Q: The target is a bacterial Transposase IS110-like N-terminal domain-containing protein, with this sequence: MSKEISMKKSSRMSVIHPHAAGVDIGAEFHVVAVPPDADAAPVRTFQRFTADLHRMSDWLKTCHITTIAMESTGVYWLPAFEIPEAAGFNVILVNAREAKNVPGRKTDVNDAQWLQKLHSFGLLRASFRPEHDISVLRSYLR

The starting design is a 63-residue minibinder: SDDEAYRITQRELEAKLRRYRREGASPGAIYTAERFVKRLRELYENGSPSFRELLALAQLYLQ

Predicted starting complex, target first:
């Protein structure tokens, strides 16, 4: 590792993810949070259908989002993961229990805003084994 | 001071990480502790304006 690599590590080292969004996947709709300064309405809801997820992705692009953390809950997370990933976002699926186990959440902060904050600090781990030890997720993706 | 608070909090984070590894905590718990140690150091060393916010979060995490 040379001096140039040391400079690259120092200049490439992000101390936060300034373009991070959080998504709380719900049964009827998804709540999406971007950084508070990225949009005048930084928390929005989107229905779970394909056209709505494309509108979500379009909005996230206008906010200059590059990375998304979403909770793995229920059975409806697959399209919410796949559509933004195909649109070019770096998407991580996080275990809801792990996110909830990080204390310090204020009472007026919803799940999506909490995920956004934790993701912006790089405190979340990607997981394909949500609460049910599902090891064959890739075999079900198309 | 920020320097004193950083040193105390970072020491406690490192102790929590060592305890988690010794006790066989879940991979997620170990990862979170590792990220706290790493990110707090990075923001402190770079003089980041986000340092105090992460420090406060780390202190709550340690309670």
């Amino acid at each position: 590792m040379s001096k140039e690599i040391s400079m690259k590590k120092s200049s490439r080292m992000s101390v936060i993810h300034p373009h991070a969004a959080g998504v709380d996947i719900g049964a009827e709709f998804h709540v999406v949070a971007v950084p508070p300064d990225a949009d005048a309405a930084p928390v929005r809801t989107f229905q779970r259908f394909t056209a709505d997820l494309h509108r979500m992705s379009d909005w996230l692009k206008t906010c200059h989002i590059t990375t998304i953390a979403m909770e793995s809950t229920g059975v409806y997370w697959l399209p919410a993961f796949e559509i933004p990933e195909a649109a070019g976002f770096n998407v991580i699926l996080v275990n809801a229990r792990e996110a909830k186990n990080v204390p310090g959440r204020k009472t007026d902060v919803n799940d999506a805003q909490w995920l956004q904050k934790l993701h912006s600090f790089g405190l979340l781990r990607a997981s394909f084994r949500p609460e049910h030890d599902i090891s064959v997720l890739r075999s079900y993706l198309r | 001071s920020d320097d004193e608070a950083y040193r105390i909090t970072q020491r406690e984070l490192e102790a929590k990480l060592r305890r988690y590894r010794r006790e066989g905590a879940s991979p997620g718990a170990i990862y979170t502790a590792e990220r706290f140690v790493k990110r707090l150091r990075e923001l402190y060393e770079n003089g980041s304006p986000s340092f105090r916010e992460l420090l406060a979060l780390a202190q709550l995490y340690l309670q």

How does it sit on the target?

A: All structures and binding outcomes here are computed, not measured. The binder's second helix lies along a target loop, with Tyr31 against the target's Leu124 and Arg125, while Arg35 and Arg39 hydrogen-bond to the target backbone. The binder's Leu43, Ser50, Glu53 and Leu54 gather around target Phe121, and its Tyr61 meets target Pro103.

Q: What does editing the binder's Thr32 to Phe do, in the second helix?

A: It is predicted to be neutral, so the starting design stays. Thr32 only grazes target Val102 and Leu123, whereas Phe rests against both and Leu118. Binder Phe36 loses its contact with Val102, which may offset that.

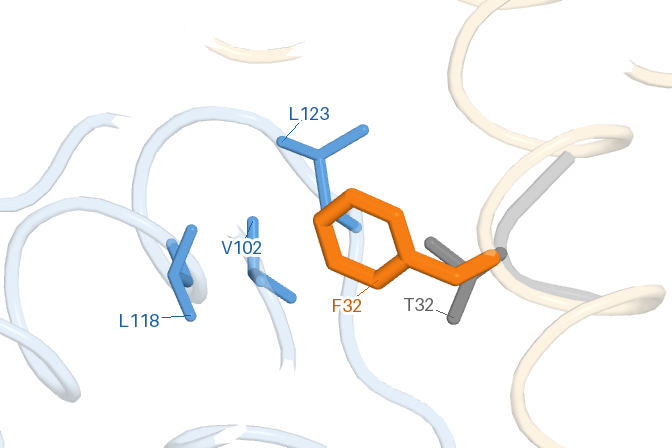
Thr32 to Phe, with the old side chain gray, the new one orange, and target Val102, Leu118 and Leu123 blue. Only one of the repeated predictions is pictured each time, with dashes for its possible hydrogen bonds; the description keeps to bonds found in a majority of the models.

Q: And its neighbor, Tyr31 to Met?

A: That comes out behind in the prediction. Tyr31 lies against target Leu124 and Arg125, and a flexible chain may replace a flat ring poorly, though the variant has no reliable pose to confirm it.

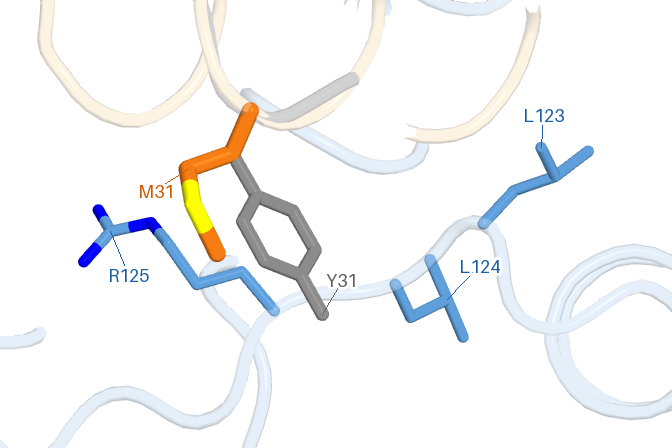
Tyr31 to Met, overlaid on the earlier pose, with target Leu123, Leu124 and Arg125.

Q: What about Glu53 to Val, in the third helix?

A: Predicted affinity is lower. Glu53 touches target Phe121 and forms a salt bridge with Lys117. The variant's placement is uncertain, but Val has neither that reach nor the charge.

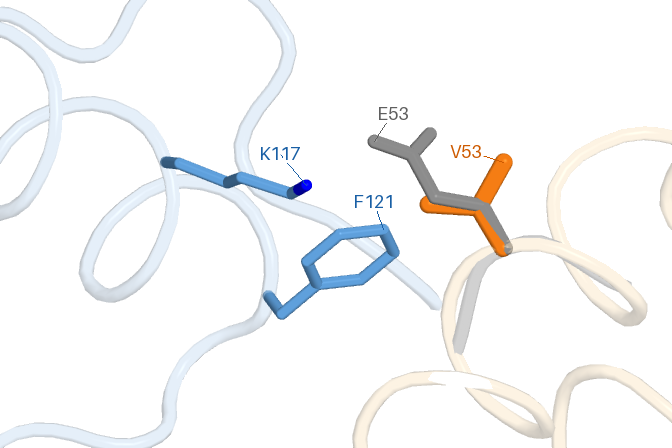
Glu53 to Val, overlaid on the earlier pose, with target Lys117 and Phe121.

Q: How does Tyr31 to Phe fare?

A: It is a predicted gain and becomes the best design so far. Phe touches the same target residues, Leu124 and Arg125, suggesting that the ring suffices without the hydroxyl. The contacts don't explain why it does better.

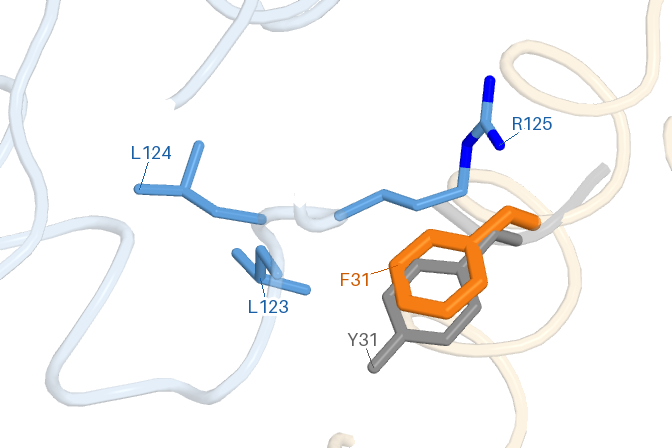
Tyr31 to Phe beside target Leu123, Leu124 and Arg125.

Q: With Phe31 carried forward, what does Leu60 to Tyr do?

A: The edit is predicted to be deleterious. Leu60, late in the third helix, rests on target Gly104. A bulkier ring may not fit against that loop, but the model cannot place the variant with confidence.

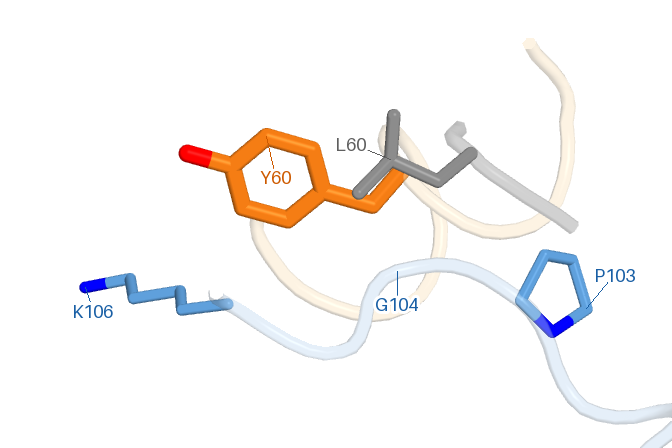
Leu60 to Tyr near target Pro103, Gly104 and Lys106.

Q: And Leu54 to Lys, in the same helix?

A: That is a large predicted loss. Leu54 makes a hydrophobic contact with target Phe121. No dependable pose emerges for Lys, but burying a charge there would probably be costly.

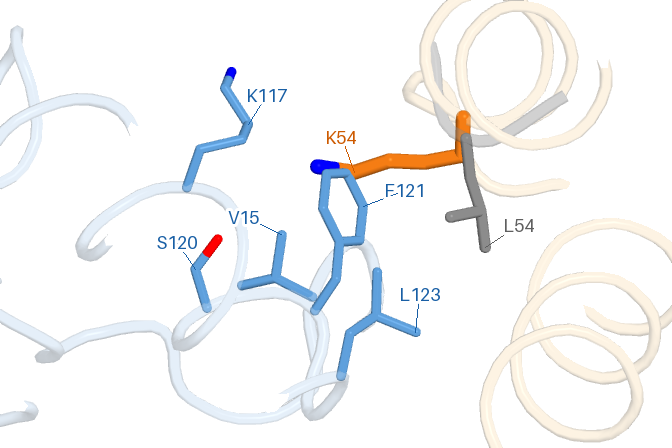
Leu54 to Lys, overlaid on the earlier pose, with target Val15, Lys117, Ser120, Phe121 and Leu123.

Q: What if Phe31 to His comes with Glu53 to Ile?

A: The pair is far less likely to bind, by the model. His puts a more polar ring where Phe met target Leu124 and Arg125, and Ile cannot pair with target Lys117. The new contacts are uncertain, and the blame cannot be divided.

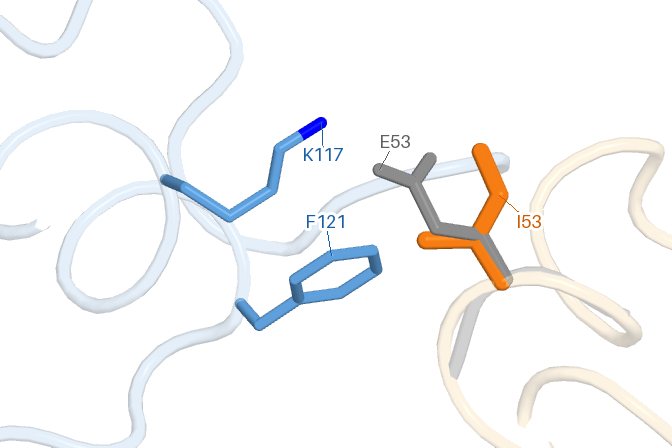
Glu53 to Ile, overlaid on the earlier pose, with target Lys117 and Phe121.

Q: How about Glu53 to Tyr together with Tyr61 to Thr?

A: This variant falls far behind in the prediction, with no trustworthy pose. It gives up both the charge facing target Lys117 and the ring on target Pro103, and either could matter.

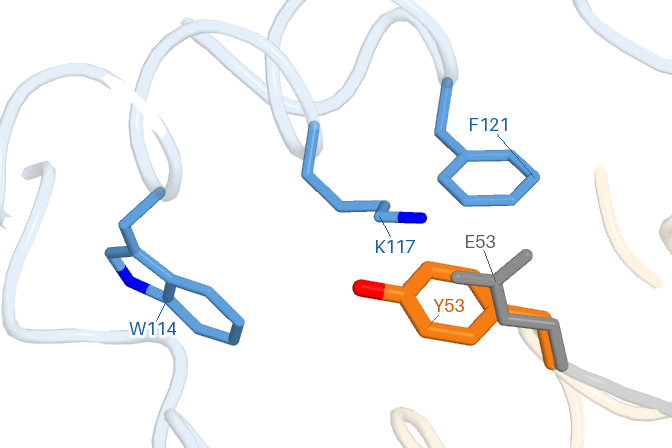
Glu53 to Tyr, overlaid on the earlier pose, with target Trp114, Lys117 and Phe121.

Q: And Tyr61 to Ile alone, near the binder's end?

A: Predicted affinity is much lower. Aromatic rings often stack well on proline, and branched Ile probably cannot reproduce the contact with target Pro103. Where this variant would sit is unclear.

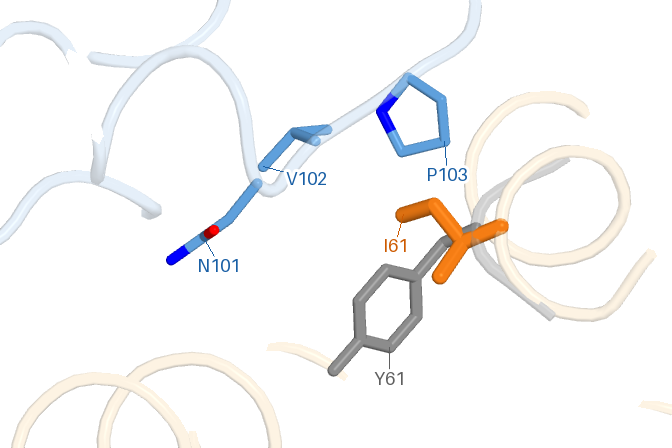
Tyr61 to Ile, overlaid on the earlier pose, with target Asn101, Val102 and Pro103.

Q: What happens with Pro27 to Glu, early in the second helix, plus Phe31 to Tyr?

A: It is a large predicted gain, and both edits carry forward. Pro27 only brushed target Arg125, whereas Glu forms a salt bridge with it. The binder shifts: Tyr31 adds a contact with target Leu123, and binder Ser26 and Thr32 hydrogen-bond to target Glu98 and the Leu123 backbone, respectively, although Glu53 loses its salt bridge. Since Tyr31 restores the starting residue, Glu27 is the only difference from the start and the likely source of the gain.

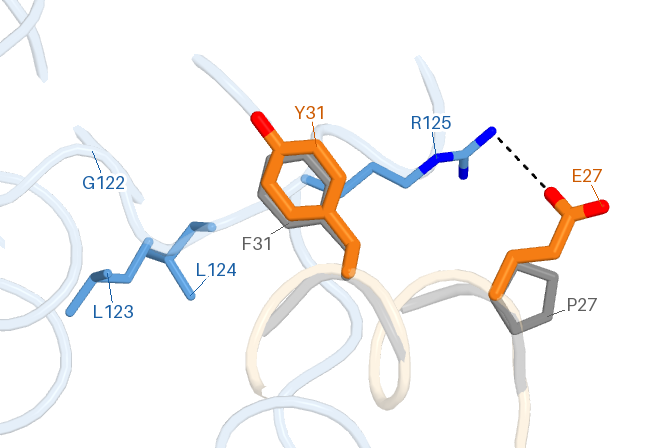
Pro27 to Glu and Phe31 to Tyr, with the old binder overlaid on the new pose, beside target Gly122 through Arg125.

Q: From there, what does Thr32 to Trp do?

A: It is predicted to be strongly deleterious. Trp reaches target Val102, Leu118, Leu123 and Leu124, but gives up threonine's hydrogen bond to the target backbone. The pose moves, taking binder Ser26 away from Glu98 and costing Tyr31 its packing against Leu123 and Leu124. The bulk seems to disrupt more than it adds, despite new hydrogen bonds elsewhere.

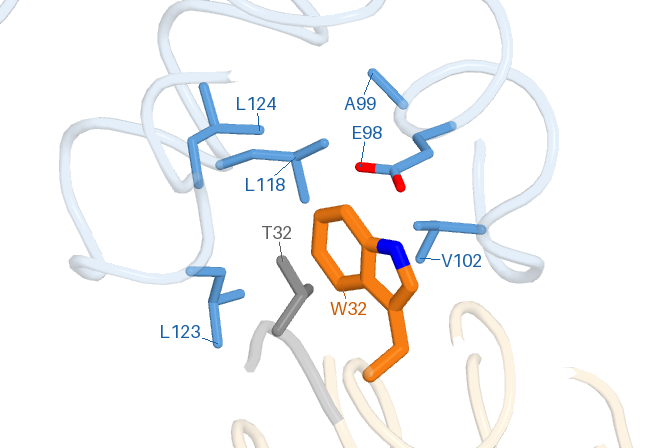
Thr32 to Trp among target Glu98, Val102, Leu118, Leu123 and Leu124.

Q: And Arg39 to Asn, further along that helix?

A: It comes out ahead in the prediction and is now the best design so far. In the preceding pose, Arg39 lay against target Ile16 and Leu123. Asn keeps Ile16 and hydrogen-bonds to the backbone of target Phe121 and Gly122, which its short amide appears to suit. The binder also shifts, bringing Phe36, Glu42 and Leu43 onto target Val102, Ile16 and Val15, respectively, while Ser26 and Thr32 lose their earlier hydrogen bonds.

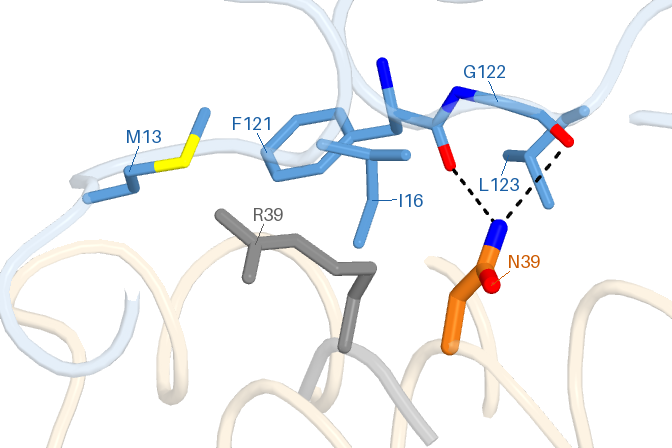
Arg39 to Asn with target Met13, Ile16, Phe121, Gly122 and Leu123.

Q: Keeping Asn39, what about Arg35 to Asn with Phe36 to Met?

A: Together they give a predicted loss. Arg35 hydrogen-bonded to the backbone of target Gly122 and leaned on Leu123, while Asn hardly reaches either. Met retains Phe36's contacts with target Val102 and Leu123. That points toward position 35, but neither edit is tested alone.

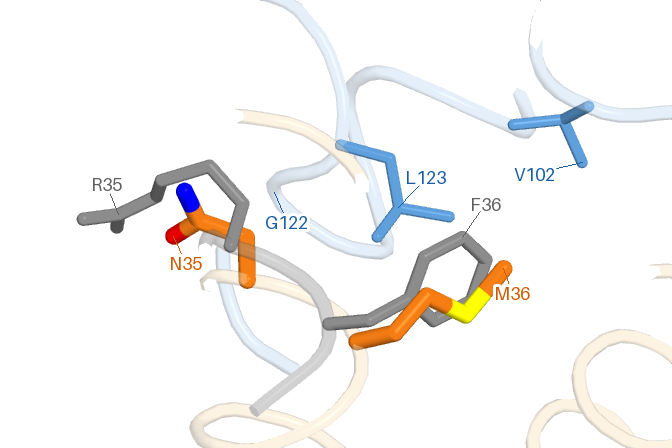
Arg35 to Asn and Phe36 to Met beside target Val102, Gly122 and Leu123.

Q: How does Thr32 to Glu turn out?

A: By the model, it is much less likely to bind. In the best design so far, Thr32 touches and hydrogen-bonds to target Asn101. Glu yields no reliable pose, perhaps because it brings a charge near hydrophobic residues and the target's Glu98.

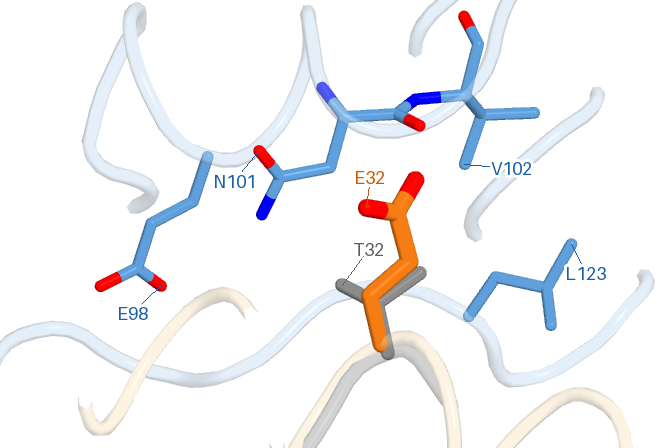
Thr32 to Glu, overlaid on the earlier pose, with target Glu98, Asn101, Val102 and Leu123.

Q: What about Tyr31 to Leu?

A: Predicted affinity drops sharply. Leu still touches target Arg125 but misses Leu124. Binder Arg35 also loses its hydrogen bond to target Gly122, and Leu43 its contact with target Ile16, so the ring may help seat the whole helix.

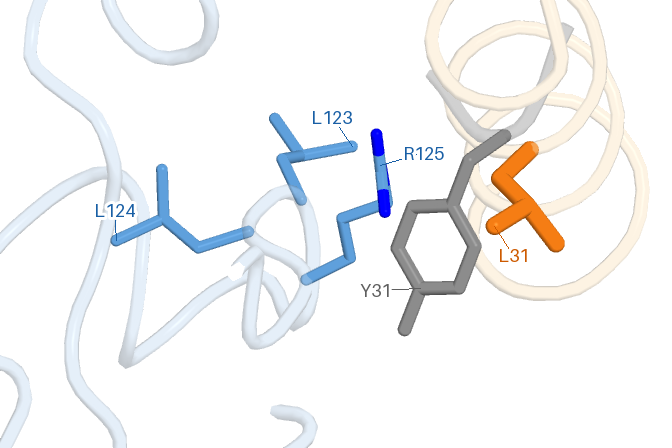
Tyr31 to Leu beside target Leu123, Leu124 and Arg125.

Q: And Tyr31 to Gln?

A: That is also a large predicted loss. Gln touches and hydrogen-bonds to target Arg125 but leaves Leu124, and binder Arg35 and Ser48 lose hydrogen bonds to the target backbone at Gly122 and Met13. A polar contact apparently cannot replace the ring's broad surface.

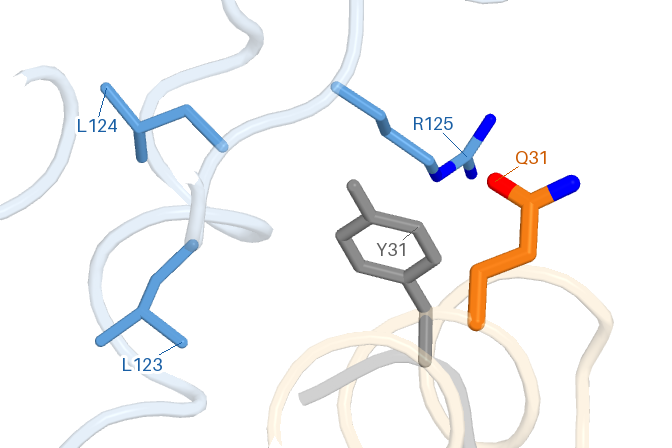
Tyr31 to Gln beside target Leu123, Leu124 and Arg125.

Q: What does Glu53 to Leu do?

A: It comes out far behind in the prediction. In the best design so far, Glu53 again forms its salt bridge with target Lys117 and rests on Phe121. Leu loses Lys117 and only skims Phe121, suggesting that hydrophobicity alone is not enough here.

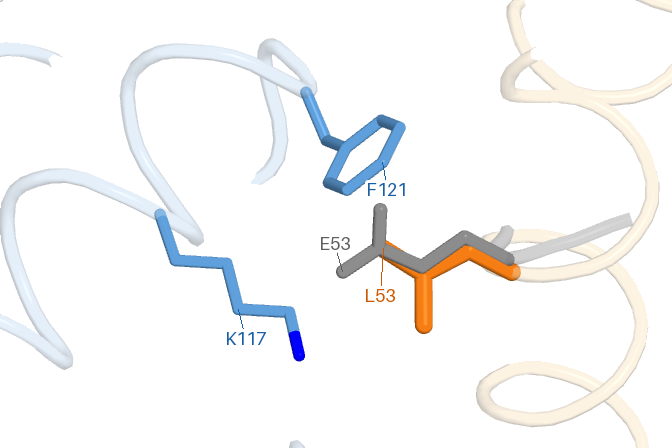
Glu53 to Leu beside target Lys117 and Phe121.

Q: Which design is best overall?

A: It is the starting design with Pro27 to Glu and Arg39 to Asn. Its predicted affinity is far higher than the start's, and its interface is modelled with confidence. Its sequence is: SDDEAYRITQRELEAKLRRYRREGASEGAIYTAERFVKNLRELYENGSPSFRELLALAQLYLQ

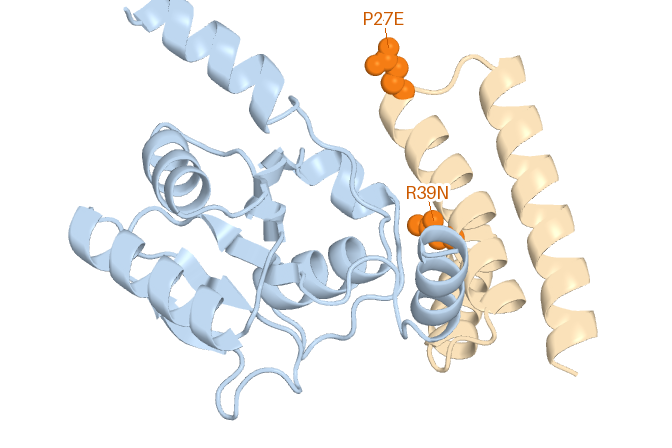
The final complex, with the target pale blue, the binder pale orange, and the changed side chains, Glu27 and Asn39, as orange spheres.

Q: So what does this target want from a binder?

A: The predictions favor acidic residues facing the target's positive charges, with Glu27 at Arg125 and Glu53 at Lys117. They favor Tyr or Phe at binder position 31, against target Leu124 and Arg125. Phe leads in the direct comparison but is untested alongside Glu27. The target backbone at Phe121 and Gly122 suits hydrogen-bonding side chains, namely Asn39 and probably Arg35. Hydrophobic contacts complete the interface, with Leu54 on target Phe121 and Tyr61 on target Pro103.

The predictions disfavor Met, Leu or Gln at binder position 31, hydrophobic replacements for Glu53, Lys at 54, Tyr at 60 and Ile at 61. Position 32 tolerates Phe in the starting design, but Trp and Glu fare badly in later ones, so Thr is the safer choice.